The target is a bacterial BrnT family toxin.

Target sequence: MPSFEFDANKSALNKEKHGLDFEESKELWKGPVFEFPVREKMREMRYVALGKIDGNPYTGIVSYRGATIRIISVRPSNQREIEQYAVSIKKTESRISKA

Starting minibinder: MNISLKEIKKLLDSLEDAASLIIYLMFKLYEENGSKTKEYKILMELLDKVWAAEDKAEELYFKKKEEQQ

The predicted pose of the binder on its target:
Amino acid sequence: MPSFEFDANKSALNKEKHGLDFEESKELWKGPVFEFPVREKMREMRYVALGKIDGNPYTGIVSYRGATIRIISVRPSNQREIEQYAVSIKKTESRISKA
Amino acid sequence: MNISLKEIKKLLDSLEDAASLIIYLMFKLYEENGSKTKEYKILMELLDKVWAAEDKAEELYFKKKEEQQ
């Protein structure tokens, strides 16, 4: 289980906007997550993390400090993110099955 | 101030929608050529600017919330 950190005020705002706080959002990392970089500057790398919480698709924005995941935002995935997650996971499964 | 928390939340939602669209476009480019193309880096820079605007809008949100305490 990775360790997590986050800003408490942003966590509360996320709950107001999207119905979950960042404590609840830790569940995203209990299943398969597809990540790609969205910021490559100086001291802060940011990633989009596509995954599921209780079977529902969610999109997170995170950065890393060593092994600690810093949660910046988490929201329900829109239709295009749902489609991208499916495509990305299928590619991983296809490459494995061809071995 | 005269603008409401509800109005500020609408501003935040709009900025988040813009970021979401930029991220979608970045997904498409990432699938084709990864994160190293000029177009991908332009979108990264654009996304960074939208996030900066979002941070400023959050300052308004928390300032208004303090006024109501």

All structures and effects described here come from computation, not from experiment.

The first mutant changes D to N at position 13 of the binder, and the modelled interface is essentially unchanged. In helix 1, D13 has no stable partner, and N13 only grazes the target's K17, while the binder's D48 loses its salt bridge to target K41. The starting design remains the reference for comparison.

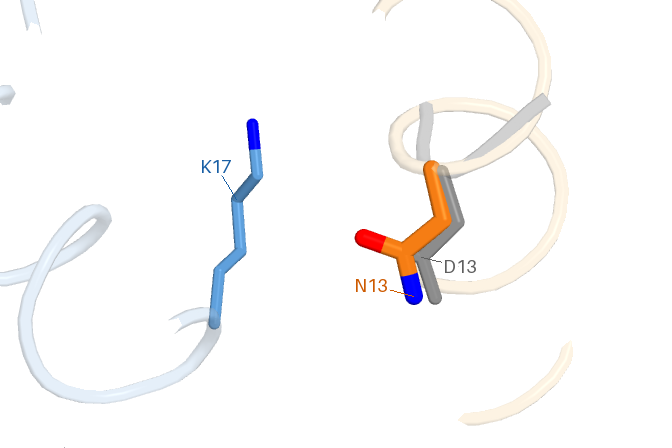
D to N at position 13 beside target K17, with the old side chain gray, the new one orange and the target residue blue. Each close-up shows one of several predicted models, with close polar atoms joined by dashes; the text follows the consensus of the predictions, so the two can differ.

Next come S to N at position 20, E to Q at 31, M to F at 44 and D to M at 48. The modelled interface deteriorates. In the reference, S20 hydrogen-bonds to target R75 and N78, M44 rests on target P37, V38 and E40, and the two acids pair with target K91, R39 and K41. Losing those charges may matter, but the mutant cannot be placed reliably on the target, so the cause stays open.

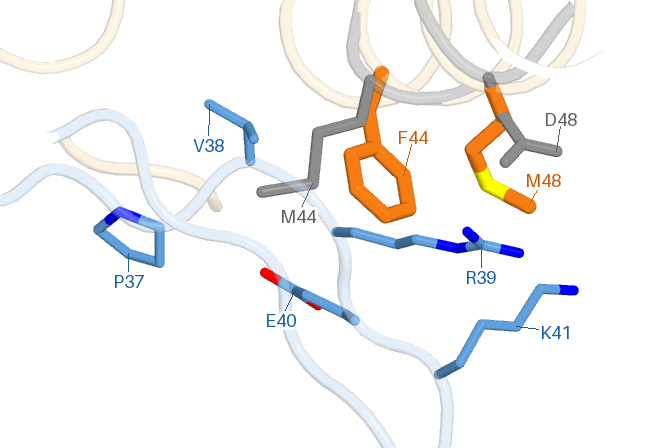
M to F at position 44 and D to M at 48, with target P37 through K41.

With Y to F at position 24, the modelled interface stays about level. This helix 1 ring still lies against target R80 but can no longer hydrogen-bond to it, suggesting that the hydroxyl adds little. The reference keeps Y24.

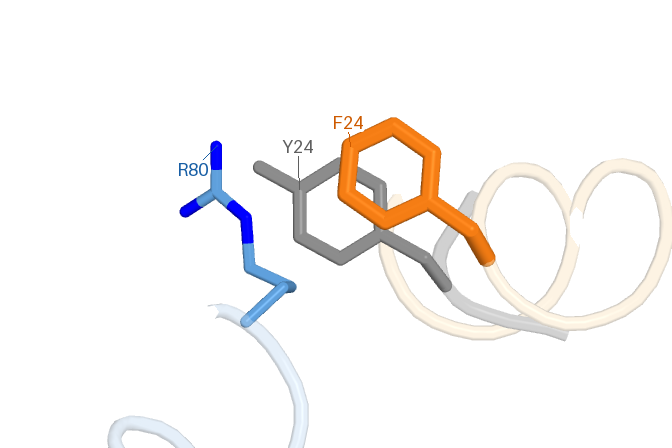
Y to F at position 24, beside target R80.

Combining D to N at position 13, S to A at 20 and W to F at 51 improves the modelled interface. A20 gives up the hydrogen bonds to target R75 and N78. In helix 2, F51 keeps the packing against target R46 and I61 but leaves V38, and binder L12 now meets target L13. These contacts do not clearly explain the gain, though N13 did little alone, which points toward the other two substitutions. All three enter the reference.

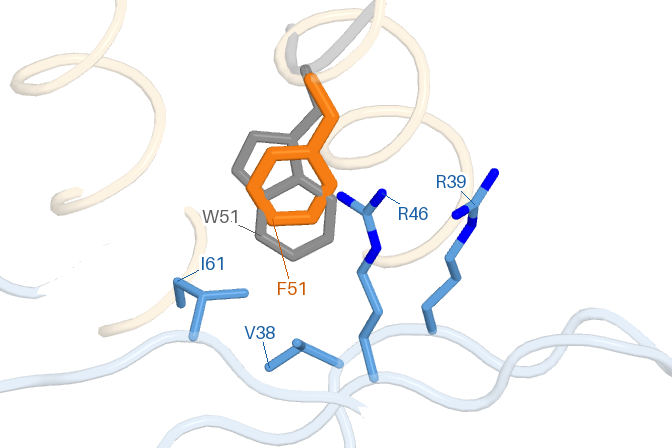
W to F at position 51, among target V38, R39, R46 and I61.

The following mutant carries E to N at position 31, and the modelled interface improves. In helix 1, E31 forms a salt bridge with target K91. N31 instead hydrogen-bonds to target S88 and to both the side chain and backbone of Q84, packs against V87, and bonds to K91 through its own backbone. A short amide that both donates and accepts hydrogen bonds seems to suit this target helix. Binder Y24 and K28 also settle against Q84, and this mutant becomes the reference.

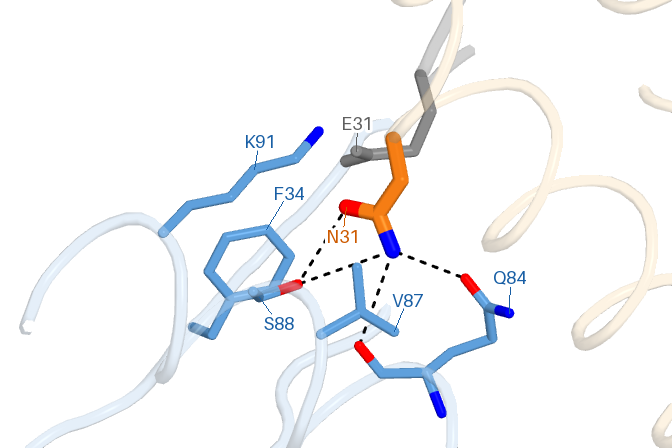
E to N at position 31, with target F34, Q84, V87, S88 and K91.

When K to I at position 9, F to A at 27, K to E at 38 and D to E at 55 are made together, the modelled interface improves. Position 9 trades a salt bridge with target E16 for packing against it. A27 retains target F36 and Q84 but gives up F34, L50 and Y85, while binder I23 gains F36 and binder N31 gains F34, though it loses its hydrogen bond to S88. Removing the ring may let helix 1 sit closer. The longer acid at 55 switches from target K10 to R46, and position 38 has no lasting contact either way. No substitution can be credited alone, and all four pass into the reference.

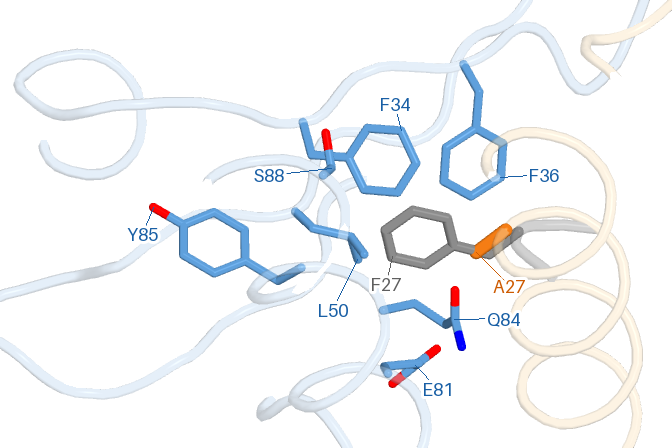
F to A at position 27, with target residues including F34, F36, L50, Q84 and Y85.

The modelled interface deteriorates sharply with E to Y at position 16, A to V at 27 and F to V at 51. The binder's E16, in helix 1, forms a salt bridge with target K17, hydrogen-bonds to H18 and lies against R75, whereas Y16 merely leans on K17. V51 hardly reaches target R46 and loses V38 and I61. V27 keeps the partners of A27, so positions 16 and 51 are the likelier causes. The reference stands.

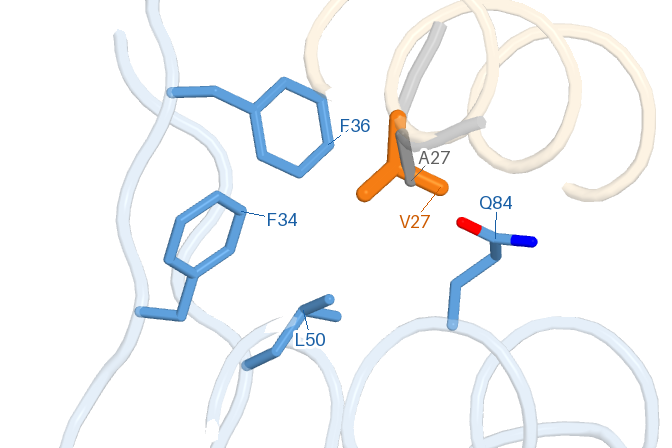
A to V at position 27, near target F34, F36, L50 and Q84.

Another mutant has L to V at position 5, E to Q at 16, Y to E at 24 and E to Q at 58, and its modelled interface deteriorates greatly. Q16 still hydrogen-bonds to target K17 and H18, and Q58 still covers target L13, but the salt bridges to K17 and K10 are gone. Since these amides nearly match the acids in shape, lost charge is a plausible cause. However, E24 also loses the tyrosine's contact with target Q84, while V5 only brushes the target. Nothing is kept.

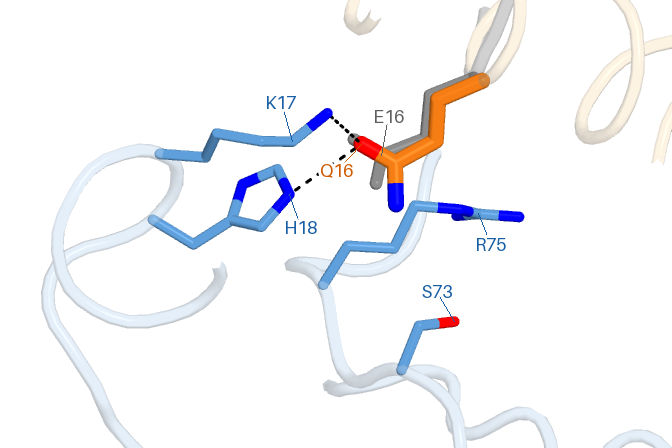
E to Q at position 16, with target K17, H18, S73 and R75.

Changing Y to W at position 24, N to G at 31, F to W at 51 and Y to L at 61 makes the modelled interface deteriorate severely. Lacking a side chain, G31 loses the hydrogen-bond network around target Q84, probably a major cost. L61 stays on target L13 but cannot hydrogen-bond to target E16. W24 keeps target R80 and exchanges Q84 for N78, and W51 has the same partners as F51. The reference is unchanged.

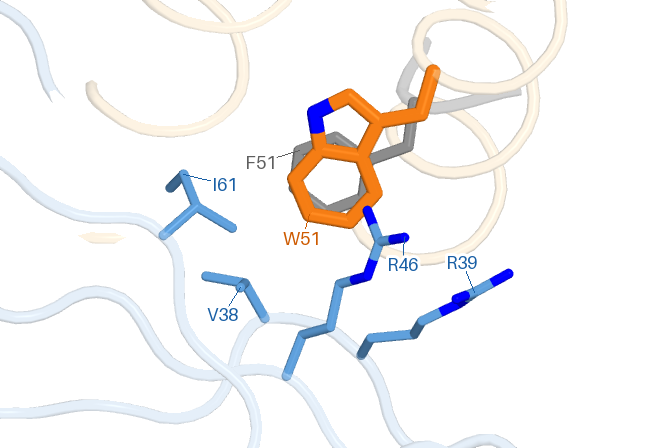
F to W at position 51, among target V38, R39, R46 and I61.

After I to E at position 9, E to T at 16 and E to M at 58, the modelled interface deteriorates markedly. E9 leaves target E16, perhaps through charge repulsion. The short T16 loses target K17 and H18 and scarcely reaches R75. M58 rests on target K17, abandoning L13 and the salt bridge to K10. The same two acids have again been removed together, so their contributions cannot be separated. The mutant is dropped.

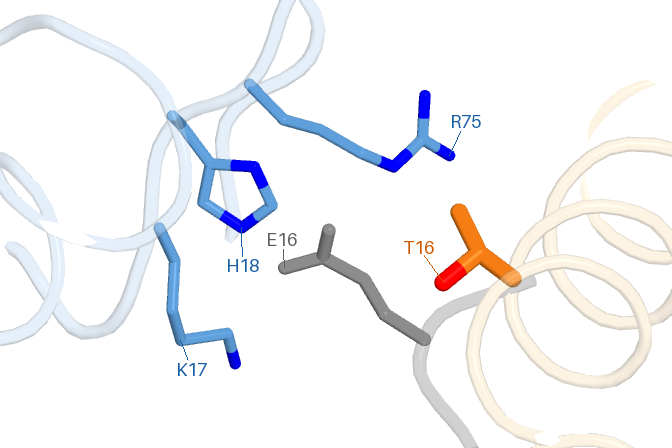
E to T at position 16, near target K17, H18 and R75.

The next substitutions are Y to L at position 24, A to G at 27 and M to Q at 44, and the modelled interface deteriorates substantially. L24 holds target R80 but loses Q84, and Q44 holds target V38 and E40 but loses R39. G27 makes a backbone hydrogen bond to target Q84 yet no longer packs against F36. Glycine also tends to destabilize helices, so position 27 may now be too small. The reference is retained.

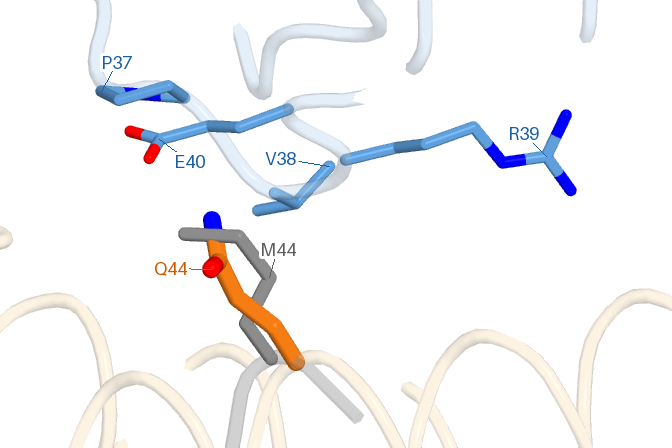
M to Q at position 44, alongside target P37, V38, R39 and E40.

Substituting I to P at position 3 leaves the modelled interface much as it was. Neither residue makes a persistent target contact, and the loop before helix 1 can presumably accept proline's restricted backbone. The reference keeps I3.

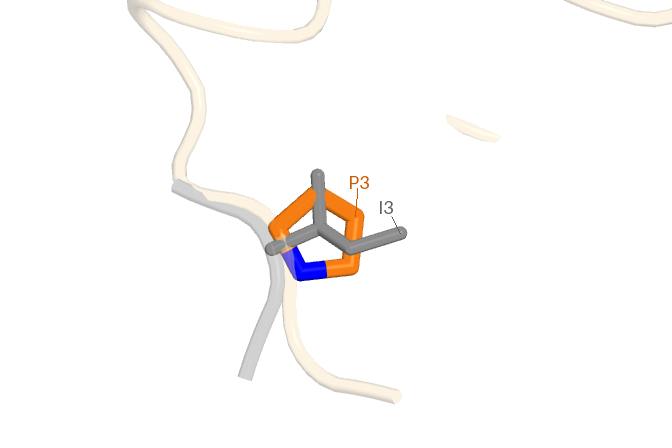
I to P at position 3, with no target residue close enough to draw.

In the mutant with L to V at position 12, K to V at 28, E to Y at 58 and F to W at 62, the modelled interface deteriorates strongly. V12 loses target L13. Y58 and W62 both stay on L13 but lose target K10 and N9 respectively, while V28 preserves the contact with target Q84. Binder E16 also parts from target H18 and R75, suggesting that the larger rings displace this end of the binder. None of these is carried forward.

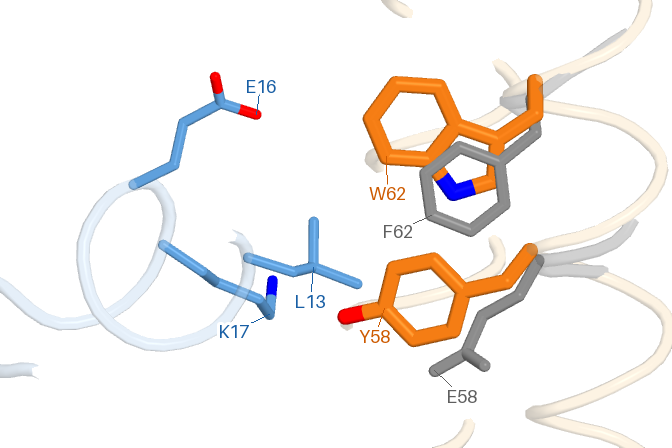
F to W at position 62 and E to Y at 58 near target L13, E16 and K17, with the old binder laid onto the new pose.

Together, A to M at position 20, E to Q at 32, E to R at 55 and F to L at 62 cause the modelled interface to deteriorate sharply. R55 puts a positive charge beside target R46, replacing a salt bridge with likely repulsion, and L62 loses the ring's packing against target N9 and L13. M20 makes fuller contact with target R75 than alanine does, and position 32 remains marginal. Positions 55 and 62 are the clearest suspects, and the reference holds.

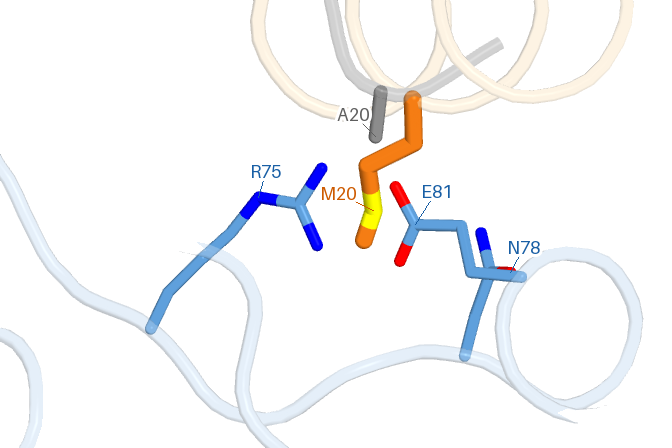
A to M at position 20, with target R75, N78 and E81.

With I to F at position 23, the modelled interface deteriorates greatly. I23 reaches from helix 1 to F36 and V48 on the target's strands. F23 keeps V48 and exchanges F36 for V38 and I61. Meanwhile binder Y24 and K28 lose target Q84, and binder N31 loses target F34. The ring is suitably hydrophobic, but its bulk appears to lever the neighboring residues away. I23 stays.

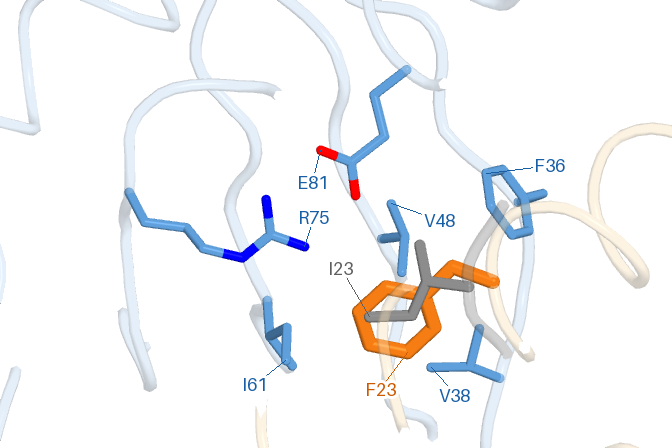
I to F at position 23, with target residues including F36, V38, V48 and I61.

A mutant with I to V at position 9, Y to F at 40 and L to S at 47 sees the modelled interface deteriorate. V9 no longer reaches target E16. In helix 2, F40 packs against target F36 but lacks the hydroxyl that bonds to the backbone of P37, and S47 replaces hydrophobic packing on target V38 with a hydrogen bond to its backbone. The new contacts apparently do not repay the losses, and the reference remains.

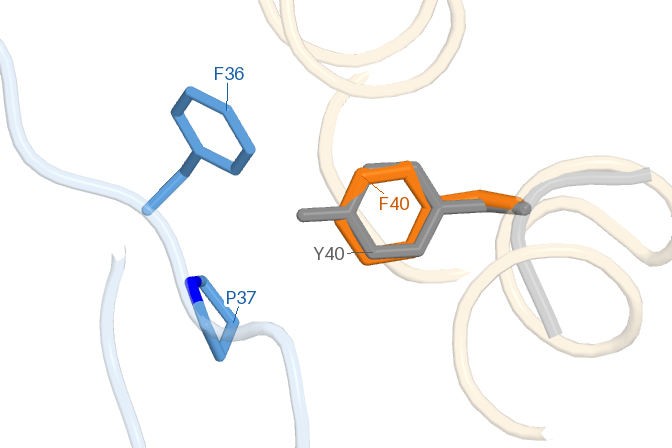
Y to F at position 40, beside target F36 and P37.

The best design overall carries K to I at position 9, D to N at 13, S to A at 20, F to A at 27, E to N at 31, K to E at 38, W to F at 51 and D to E at 55. Its modelled interface is greatly improved over the start and is predicted with confidence.

Final sequence: MNISLKEIIKLLNSLEDAAALIIYLMAKLYNENGSKTEEYKILMELLDKVFAAEEKAEELYFKKKEEQQ

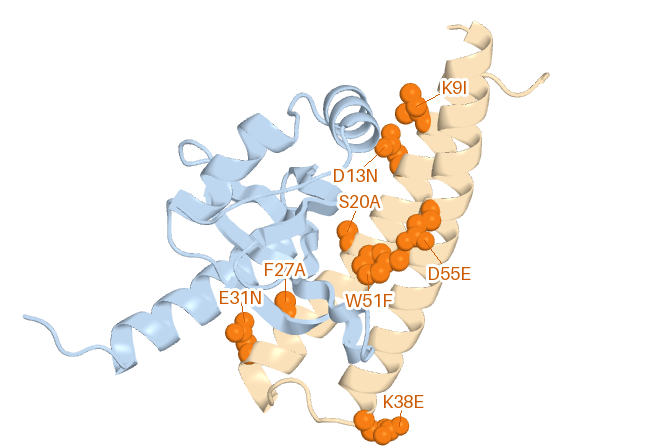
The final complex, with the target pale blue, the binder pale orange and side chains that differ from the start as orange spheres.

Against this target, the predictions favor a closely fitted hydrophobic center. Binder I23, M26, Y30, M44, L47 and an aromatic ring at 51 cover the target's strands around F36, V38, V48 and I61. Size matters here: isoleucine does far better than phenylalanine at 23, and the best design has a small alanine at 27. Beside them, the short amide of N31 bonds to the target helix at Q84, the one gain traced to a single substitution, and a ring at 24 rests on target R80.

Around that center, the predictions favor acids at binder positions 16, 48, 55 and 58, facing target K17, R39, R46 and K10 respectively. They also favor binder L12, Y61 and F62 gathered around target L13, and the hydroxyl of Y40 bonded to the backbone of target P37. They argue most directly against extra bulk at 23. On the less certain evidence of combined substitutions, they also argue against neutralizing the acids, a positive charge at 55, glycine at 27 or 31, and smaller side chains at 47, 51 or 62.